Interviewer: What chemical problem does this site pose?

Designer: The target, a carboxypeptidase regulatory-like domain-containing protein from Lacipirellulaceae, mixes hydrophobic, polar and charged groups across strands and loops. A binder must cover greasy surface without leaving buried polar groups unpaired. All structures and binding outcomes here are computed predictions, not measurements.

Interviewer: The target sequence is: MAKTGWIARVAWLPAAALIAATLGCGAGPEMAPVEGTVTLDGKPLEFGLVMLHPLKGQVAQGLIGAGGAFSLSTFEPGDGVPFGAYRVSVLCYEGHDPSKASAAKGPEEGFLLGRSLIPLRYSRATSSGLTVDVGPDGVRDLTLALSSRK

The starting binder, a nanobody, is: EVQLVESGGGLVQPGGSLRLSCAASGFFGFFYSTAWFRQAPGKEREGVSGIRRFVGSTYYADSVKGRFTISSDNAKNTVYLQMNSLRPEDTAVYYCARGNDPLLDNFGEEDFDYWGKGTLVTVSS

Co-folded model of the target and the binder:
């Protein structure tokens, strides 16, 4: 019995959330924190990238670190994710830890990208089968449990 | 809030060099694809060069291979196009574009979500 991914609500409703237009810094979208872990067959990924794809707008991203942990940002480090529905993709390629990626040194061909350490269906939002809804409470324990089968 | 600003265009003689910059603001991270496009007077916009920051790889249109080099400075959230051995046919408005898919390796304009306003490069004696 596989635990389905789910959106957990966190109980805090900061009055500060309504101050998003608040300090008069401009009309940005309302944002909430999104954090979680990524596993493959129950084992945490050691590196990689999580992306949340909206229907329209900027993709939110987060590096995968120790214990498979990630925290998402969209426009500035640590700003979370705009409210809305998202499809998820995950990238994890051998030899390509994005926290260590360097500027354009490879040849013009794509062979510098090592093999995927996860099924490639997860690398595309349209084929991953992973979704998340982000509301005012955010998502603090988003579990992306990937399977090397099906 | 999301902006791409090109700079570094200008007038240069054939055989000369220019370096274009594309500064991005309002973006988190560098896990995206960035490309340069250009549009000469009376012509359709065409791809020039692209970079996939996720893996650090680059690609080029055949017409600029060996003369142009794309690179990035991650600390400055800036992508560069070094243009050497410029020719009159390189005269165009150069646009910086960024796509949310970090693995783009083509010049399909529909895959690029954000565009700058462009910078003019004129190669003339």
């Amino acid at each position: 019995m596989a635990k389905t991914g789910w959106i957990a609500r966190v109980a805090w409703l900061p009055a500060a959330a309504l101050i998003a237009a608040t300090l008069g810094c401009g009309a940005g979208p309302e944002m909430a924190p999104v954090e979680g872990t990524v596993t493959l067959d129950g084992k945490p990924l050691e590196f990689g990238l999580v992306m949340l794809h909206p229907l329209k707008g900027q993709v939110a991203q987060g590096l995968i670190g120790a214990g498979g942990a990630f925290s998402l940002s969209t426009f500035e480090p640590g700003d979370g994710v705009p409210f809305g529905a998202y499809r998820v993709s995950v990238l994890c390629y051998e030899g390509h830890d994005p926290s260590k990626a360097s500027a354009a040194k490879g040849p013009e061909e794509g062979f510098l990208l090592g093999r995927s350490l996860i099924p490639l269906r997860y690398s595309r939002a349209t084929s991953s089968g992973l979704t998340v809804d982000v509301g005012p409470d955010g998502v603090r324990d988003l579990t992306l449990a990937l399977s090397s089968r099906k | 809030e999301v902006q791409l600003v090109e700079s570094g265009g200008g007038l240069v003689q054939p055989g000369g060099s220019l370096r274009l910059s594309c500064a991005a603001s309002g973006f988190f991270g560098f896990f995206y694809s960035t490309a340069w496009f250009r549009q000469a007077p009376g012509k359709e916009r065409e791809g020039v060069s692209g970079i996939r920051r996720f893996v650090g790889s680059t690609y080029y249109a055949d017409s600029v291979k060996g003369r142009f080099t794309i690179s990035s400075d991650n600390a400055k959230n800036t992508v560069y196009l070094q243009m050497n051995s410029l020719r009159p046919e390189d005269t165009a408005v150069y646009y910086c574009a960024r796509g949310n898919d970090p693995l783009l390796d083509n010049f399909g304009e529909e895959d690029f979500d954000y565009w700058g306003k462009g910078t003019l490069v004129t190669v003339s004696s």

Numbering runs sequentially along each chain, not by an antibody scheme. What does F28Y+V55G in the binder do to complex formation?

Designer: Phe28, in the binding loop CDR1, lies against target Gln61 and the stretch from Ser73 to Pro77. Val55, in CDR2, touches target His96 and Leu113. Complex formation is predicted to be favoured, so both mutations carry forward. Tyr28 keeps the same contacts, including backbone hydrogen bonds to target Thr74 and Phe75, while Gly55 only grazes the surface. Binder Phe31 gains target Ala101. Neither mutation can be credited alone.

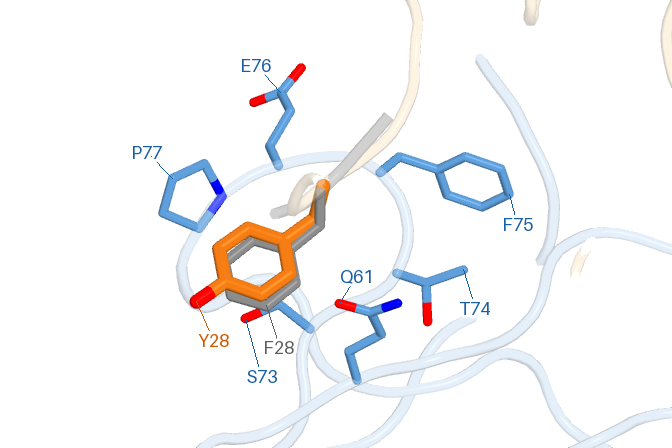
F28Y beside target Gln61 and Ser73 to Pro77, with the old side chain gray, the new one orange and target residues blue. Dashes in these pictures mark polar contacts in a single prediction; the text goes by what most predictions agree on, which may be fewer bonds.

Interviewer: Is N100G+D105Y likely to hurt the interaction?

Designer: In CDR3, Asn100 rests on target Val59, and Asp105 has no stable partner. Yes, it is predicted to hurt badly. Gly100 hardly reaches that valine, Tyr105 finds no lasting contact, and the binder shifts. Glycine may loosen the loop, though either mutation could be responsible.

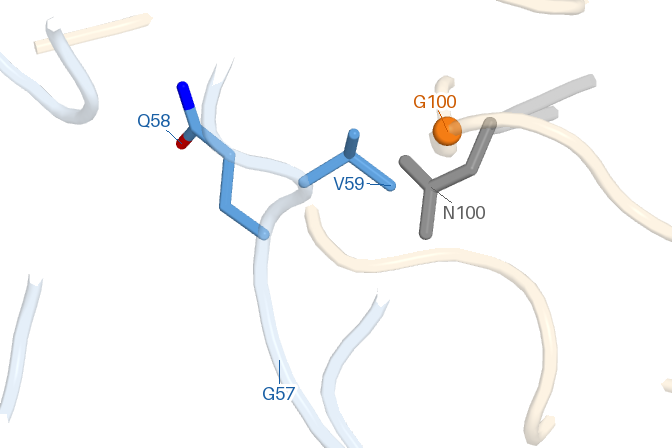
N100G beside target Gly57, Gln58 and Val59.

Interviewer: Hypothetically, would F30P+N100G make predicted binding worse or better?

Designer: Phe30 in CDR1 touches target Ala101, and Asn100 meets target Val59. Far worse, by prediction, with no reliable binding arrangement. Both variants containing Gly100 fare poorly, which casts suspicion on it, but proline could also distort CDR1.

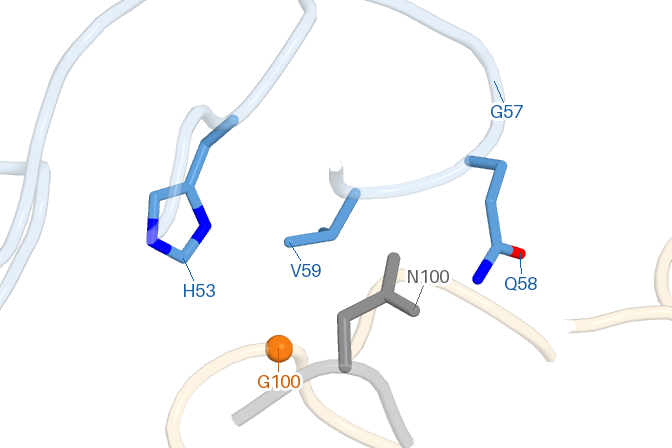
N100G near target His53, Gly57, Gln58 and Val59.

Interviewer: Is the F31N variant expected to be a better binder than the best design so far?

Designer: Phe31 in CDR1 contacts target Leu49, Pro98 and Ala101, and its backbone hydrogen-bonds to target Gln61. No, it is predicted to be much poorer, and cannot be placed with confidence. A small amide probably cannot replace a ring on this nonpolar patch.

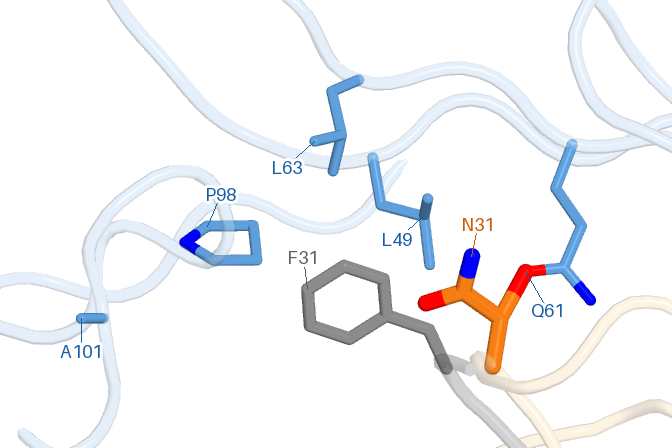
F31N among target Leu49, Gln61, Leu63, Pro98 and Ala101.

Interviewer: How does F27Q+Y28N affect complex formation?

Designer: Phe27 in CDR1 leans on target Gln58, while Tyr28 covers target Gln61 and Ser73 to Pro77. Complex formation is predicted to be strongly disfavoured, and no dependable pose emerges. Losing neighbouring rings together plausibly removes too much packing surface.

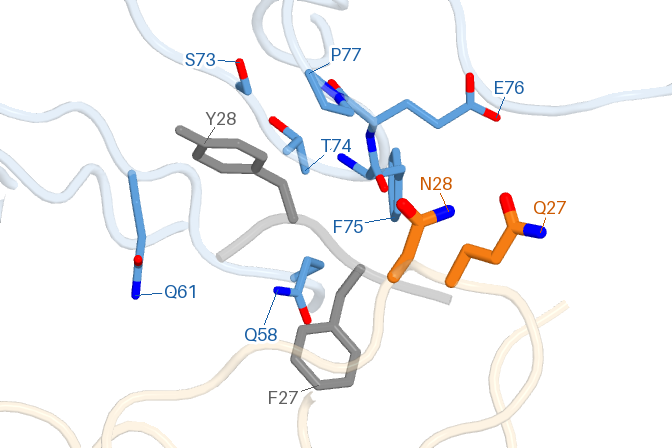
F27Q+Y28N laid onto the earlier design's pose, near target Gln58, Gln61 and Ser73 to Pro77.

Interviewer: Would you expect Y59I to harm the interaction?

Designer: Tyr59 in CDR2 makes no persistent target contact. Yes, the predicted harm is large, and the binder's placement becomes uncertain. Contacts do not explain this; the tyrosine may support the nanobody's own structure.

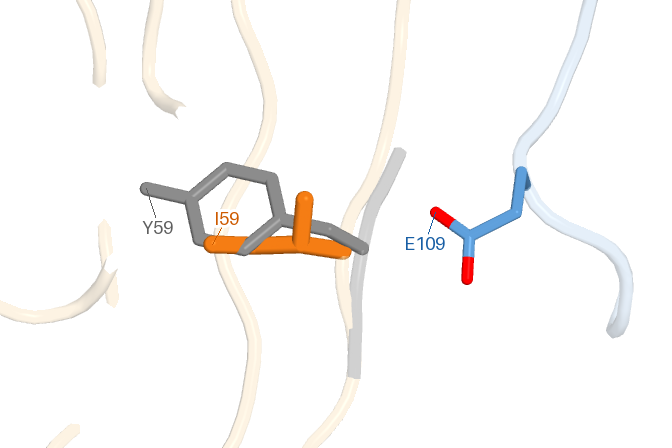
Y59I overlaid on the earlier design's pose, near target Glu109.

Interviewer: Would T34D make modelled binding worse or better?

Designer: Thr34 in CDR1 also makes no persistent target contact. Better, by prediction, so T34D joins F28Y+V55G in the best design so far. Asp34 has no steady partner either, but contacts change elsewhere. Binder Val2, Ser57 and Leu103 gain target Phe75, Phe111 and Leu113 respectively, while the losses include a hydrogen bond from binder Arg98 to target Gln58. The effect seems indirect, perhaps through how the loops sit.

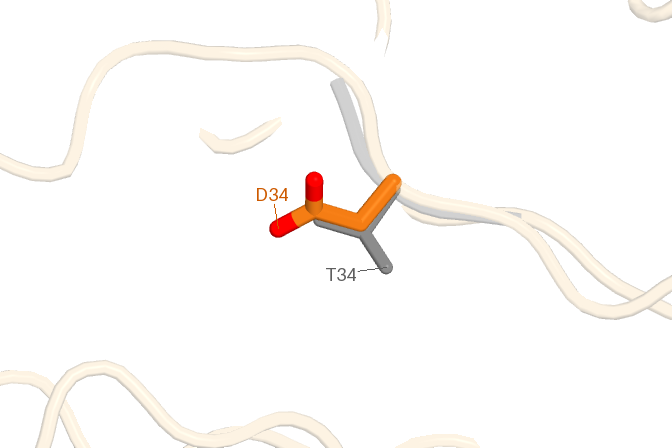
T34D, with no target residue close enough to be drawn.

Interviewer: Is Y28F+F31L predicted to give a better binder than that design?

Designer: Tyr28 lies along the target loop around Phe75, and Phe31 touches target Leu49, Pro98 and Ala101. No, predicted binding is poorer. Phe28 still packs there but loses its backbone hydrogen bonds, and Leu31 gives up target Pro98 and Ala101. Leucine may be too small to span the patch, though its effect is not isolated.

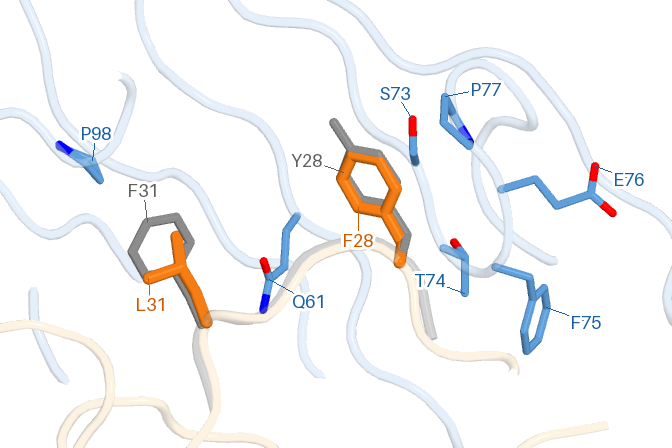
Y28F+F31L with target Gln61, Ser73 to Pro77 and Pro98.

Interviewer: What is the prediction for complex formation with G29F+G56Y?

Designer: Gly29 in CDR1 brushes target Gln61, and Gly56 in CDR2 skims target Ala104 and Lys105. Formation is computed to be strongly disfavoured. Phe29 finds no stable partner, Tyr56 reaches target Gly106 and Pro107, and the binder moves, breaking the backbone bond from its Tyr28 to target Thr74. One or both positions may need glycine's small size or flexibility.

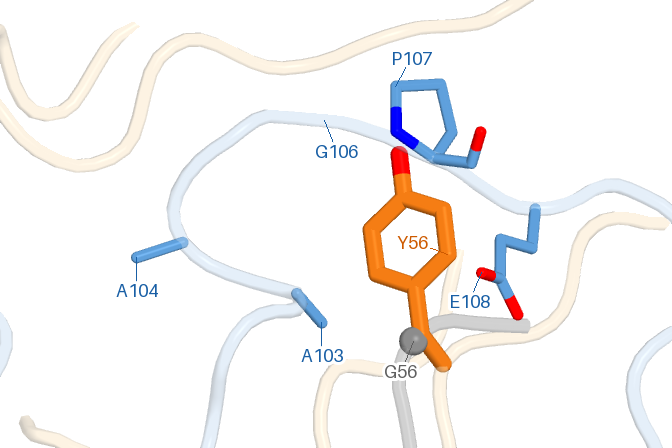
G56Y near target Ala103, Ala104, Gly106, Pro107 and Glu108.

Interviewer: Is F27W expected to weaken the interaction?

Designer: Phe27 rests against target Gln58. Yes, weaker binding is expected. Trp27 sits on target Pro77 instead, and binder Phe30 takes up target Gln61 and Ser73, which binder Tyr28 loses. The larger ring seems to rearrange how CDR1 meets the surface.

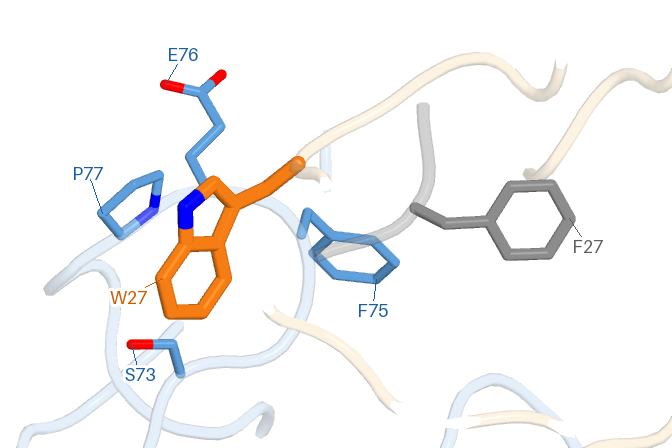
F27W near target Ser73, Phe75, Glu76 and Pro77, with the old binder laid onto the new pose.

Interviewer: Suppose the binder carries P102R. Worse or better?

Designer: Pro102 in CDR3 sits on Met51, in a target strand. Much worse in the prediction, with no trustworthy pose. A long, charged side chain probably suits this hydrophobic spot poorly, and the loop also loses proline's rigidity.

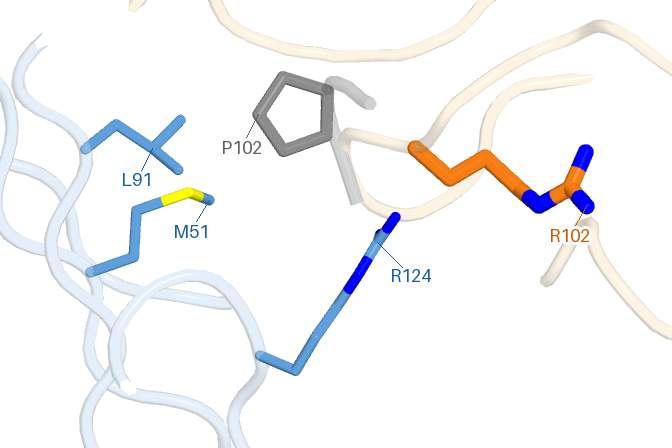
P102R laid onto the earlier design's pose, beside target Met51, Leu91 and Arg124.

Interviewer: Is the L103Y variant predicted to bind better than the best design so far?

Designer: Leu103 in CDR3 nestles against target Leu91, Tyr93 and Leu113, and its backbone hydrogen-bonds to target Arg124. No, the variant's modelled binding is far poorer. Tyr103 touches the same hydrophobic residues, but the hydrogen bond disappears and the binder shifts. The ring may be too bulky to fit without displacing it.

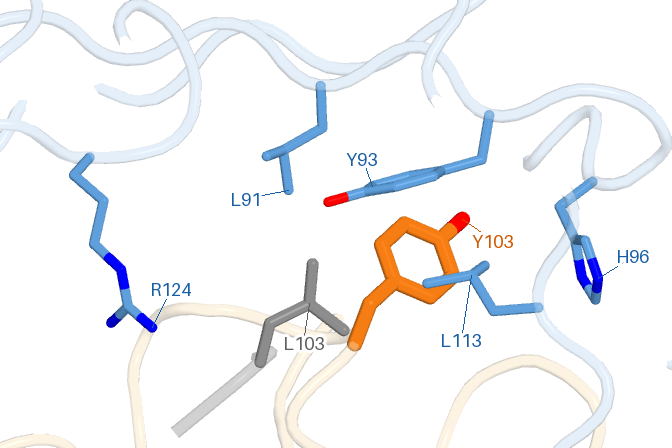
L103Y among target Leu91, Tyr93, His96, Leu113 and Arg124.

Interviewer: And how does complex formation respond to L103D?

Designer: This replaces the same leucine on target Leu91, Tyr93 and Leu113. Formation is predicted to be heavily disfavoured. Asp103 hydrogen-bonds to target Tyr93 but loses the packing, and that bond probably cannot repay the cost of stripping water from a charge. Together with the tyrosine result, this suggests that both shape and hydrophobicity matter here.

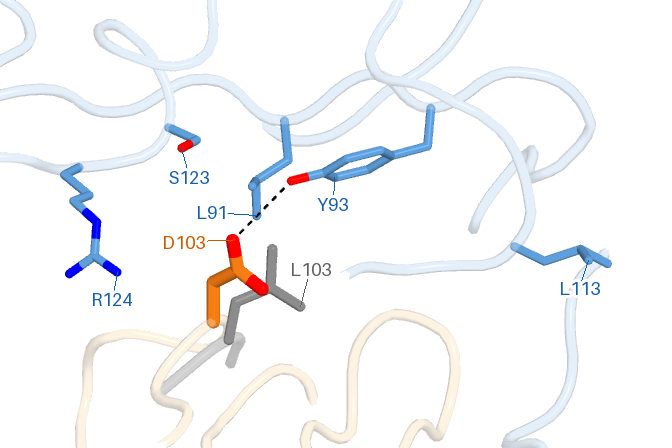
L103D among target Leu91, Tyr93, Leu113, Ser123 and Arg124.

Interviewer: Is S57W expected to hurt binding?

Designer: Ser57 in CDR2 touches target Phe111. Yes, it is predicted to hurt. Trp57 contacts target Leu112 instead, while binder Phe54 loses target His96 and binder Leu103 loses target Tyr93 and Leu113. The added bulk may ease those side chains away from the surface.

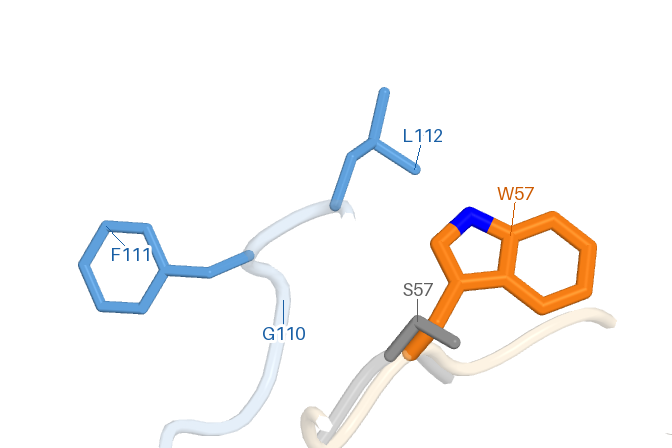
S57W beside target Gly110, Phe111 and Leu112.

Interviewer: Hypothetically, is predicted binding worse or better with P102V?

Designer: The proline's partner is again target Met51. Far worse, as modelled. Val102 holds no steady contact, the binder repositions, and its Asp101 loses a salt bridge to target Arg124. Since hydrophobic valine fares badly as well as arginine, proline's constraint on the loop is the likelier requirement.

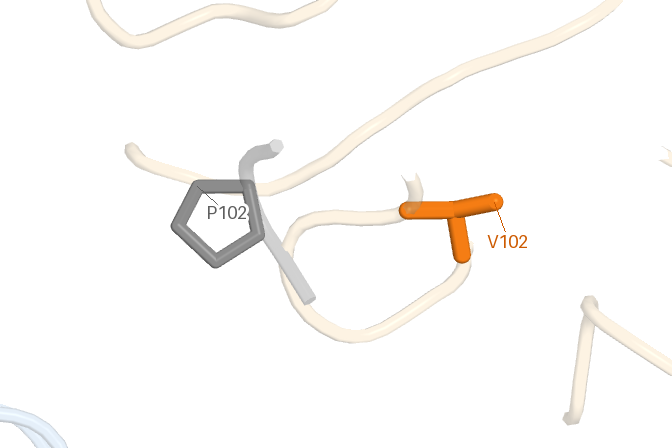
P102V with the old binder laid onto the new pose and no target residue near enough to be drawn.

Interviewer: Is the F54D variant predicted to be a better binder than the best design so far?

Designer: Phe54 in CDR2 is surrounded by target Leu49, Leu91, Tyr93, His96, Pro98 and Leu113. No, the variant is expected to bind far more poorly, and no convincing complex appears. A carboxylate would presumably leave this largely hydrophobic space unfilled and carry an unpaired charge into it.

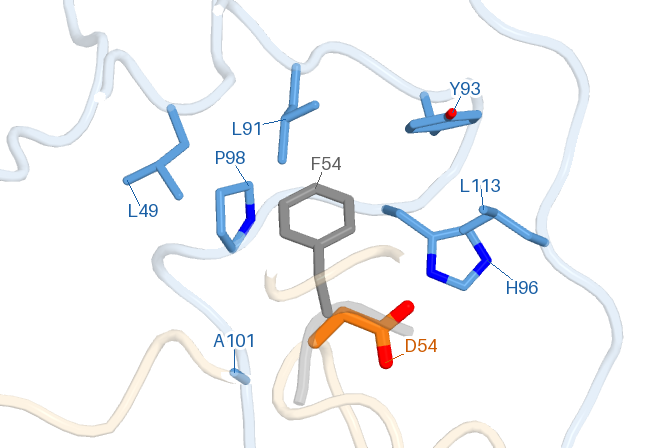
F54D among target Leu49, Leu91, Tyr93, His96, Pro98, Ala101 and Leu113.

Interviewer: What does Y28N alone do to complex formation?

Designer: Tyr28 touches target Gln61, Ser73, Thr74, Phe75 and Pro77. Formation is predicted to be disfavoured. Asn28 keeps the backbone hydrogen bonds and gains target Glu76, but loses target Gln61 and Pro77. The ring's reach therefore seems to add something beyond the backbone pairing.

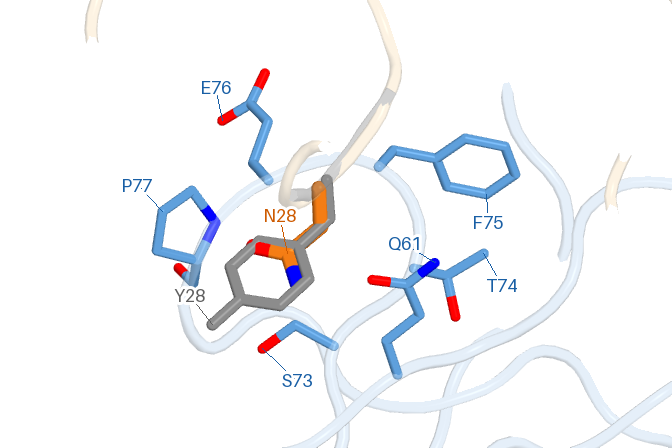
Y28N beside target Gln61 and Ser73 to Pro77.

Interviewer: Which design is best overall?

Designer: The one carrying F28Y+T34D+V55G. It is predicted to bind far better than the starting nanobody, and its interface is modelled with confidence.

Its sequence is: EVQLVESGGGLVQPGGSLRLSCAASGFYGFFYSDAWFRQAPGKEREGVSGIRRFGGSTYYADSVKGRFTISSDNAKNTVYLQMNSLRPEDTAVYYCARGNDPLLDNFGEEDFDYWGKGTLVTVSS

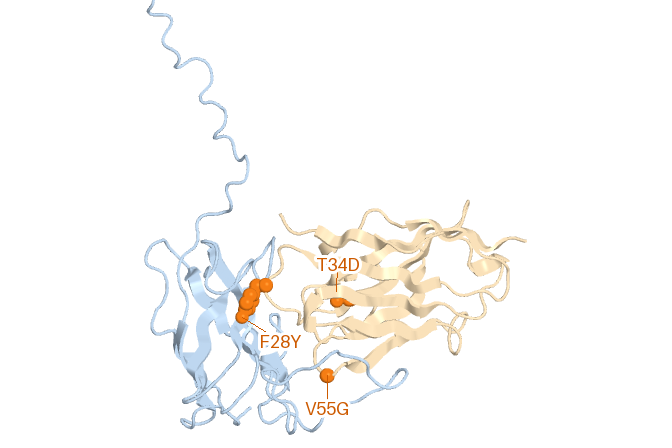
The whole final complex, with the target pale blue, the binder pale orange and side chains that differ from the start as orange spheres.

Interviewer: What does this target want from a binder?

Designer: The predictions favour a closely fitted hydrophobic centre. On the binder, that means aromatic Phe31 and Phe54 over target Leu49 and Pro98, rigid Pro102 on target Met51, and aliphatic Leu103 against target Leu91, Tyr93 and Leu113. Alongside, they favour an aromatic residue at binder position 28, with its backbone paired to target Thr74 and Phe75.

Polar contacts complete the modelled interface: binder Asp101 and Asp105 form salt bridges with target Arg124, and binder Asn100 hydrogen-bonds to the backbone of target Gly57. Binder Asp34 and Tyr59 are favoured even without steady target contacts.

The predictions argue against polar or charged replacements in the hydrophobic centre, against larger side chains at binder positions 27, 57 and 103, and against replacing Pro102. More tentatively, because those mutations come in pairs, they also favour keeping the binder's Gly29, Gly56 and Asn100.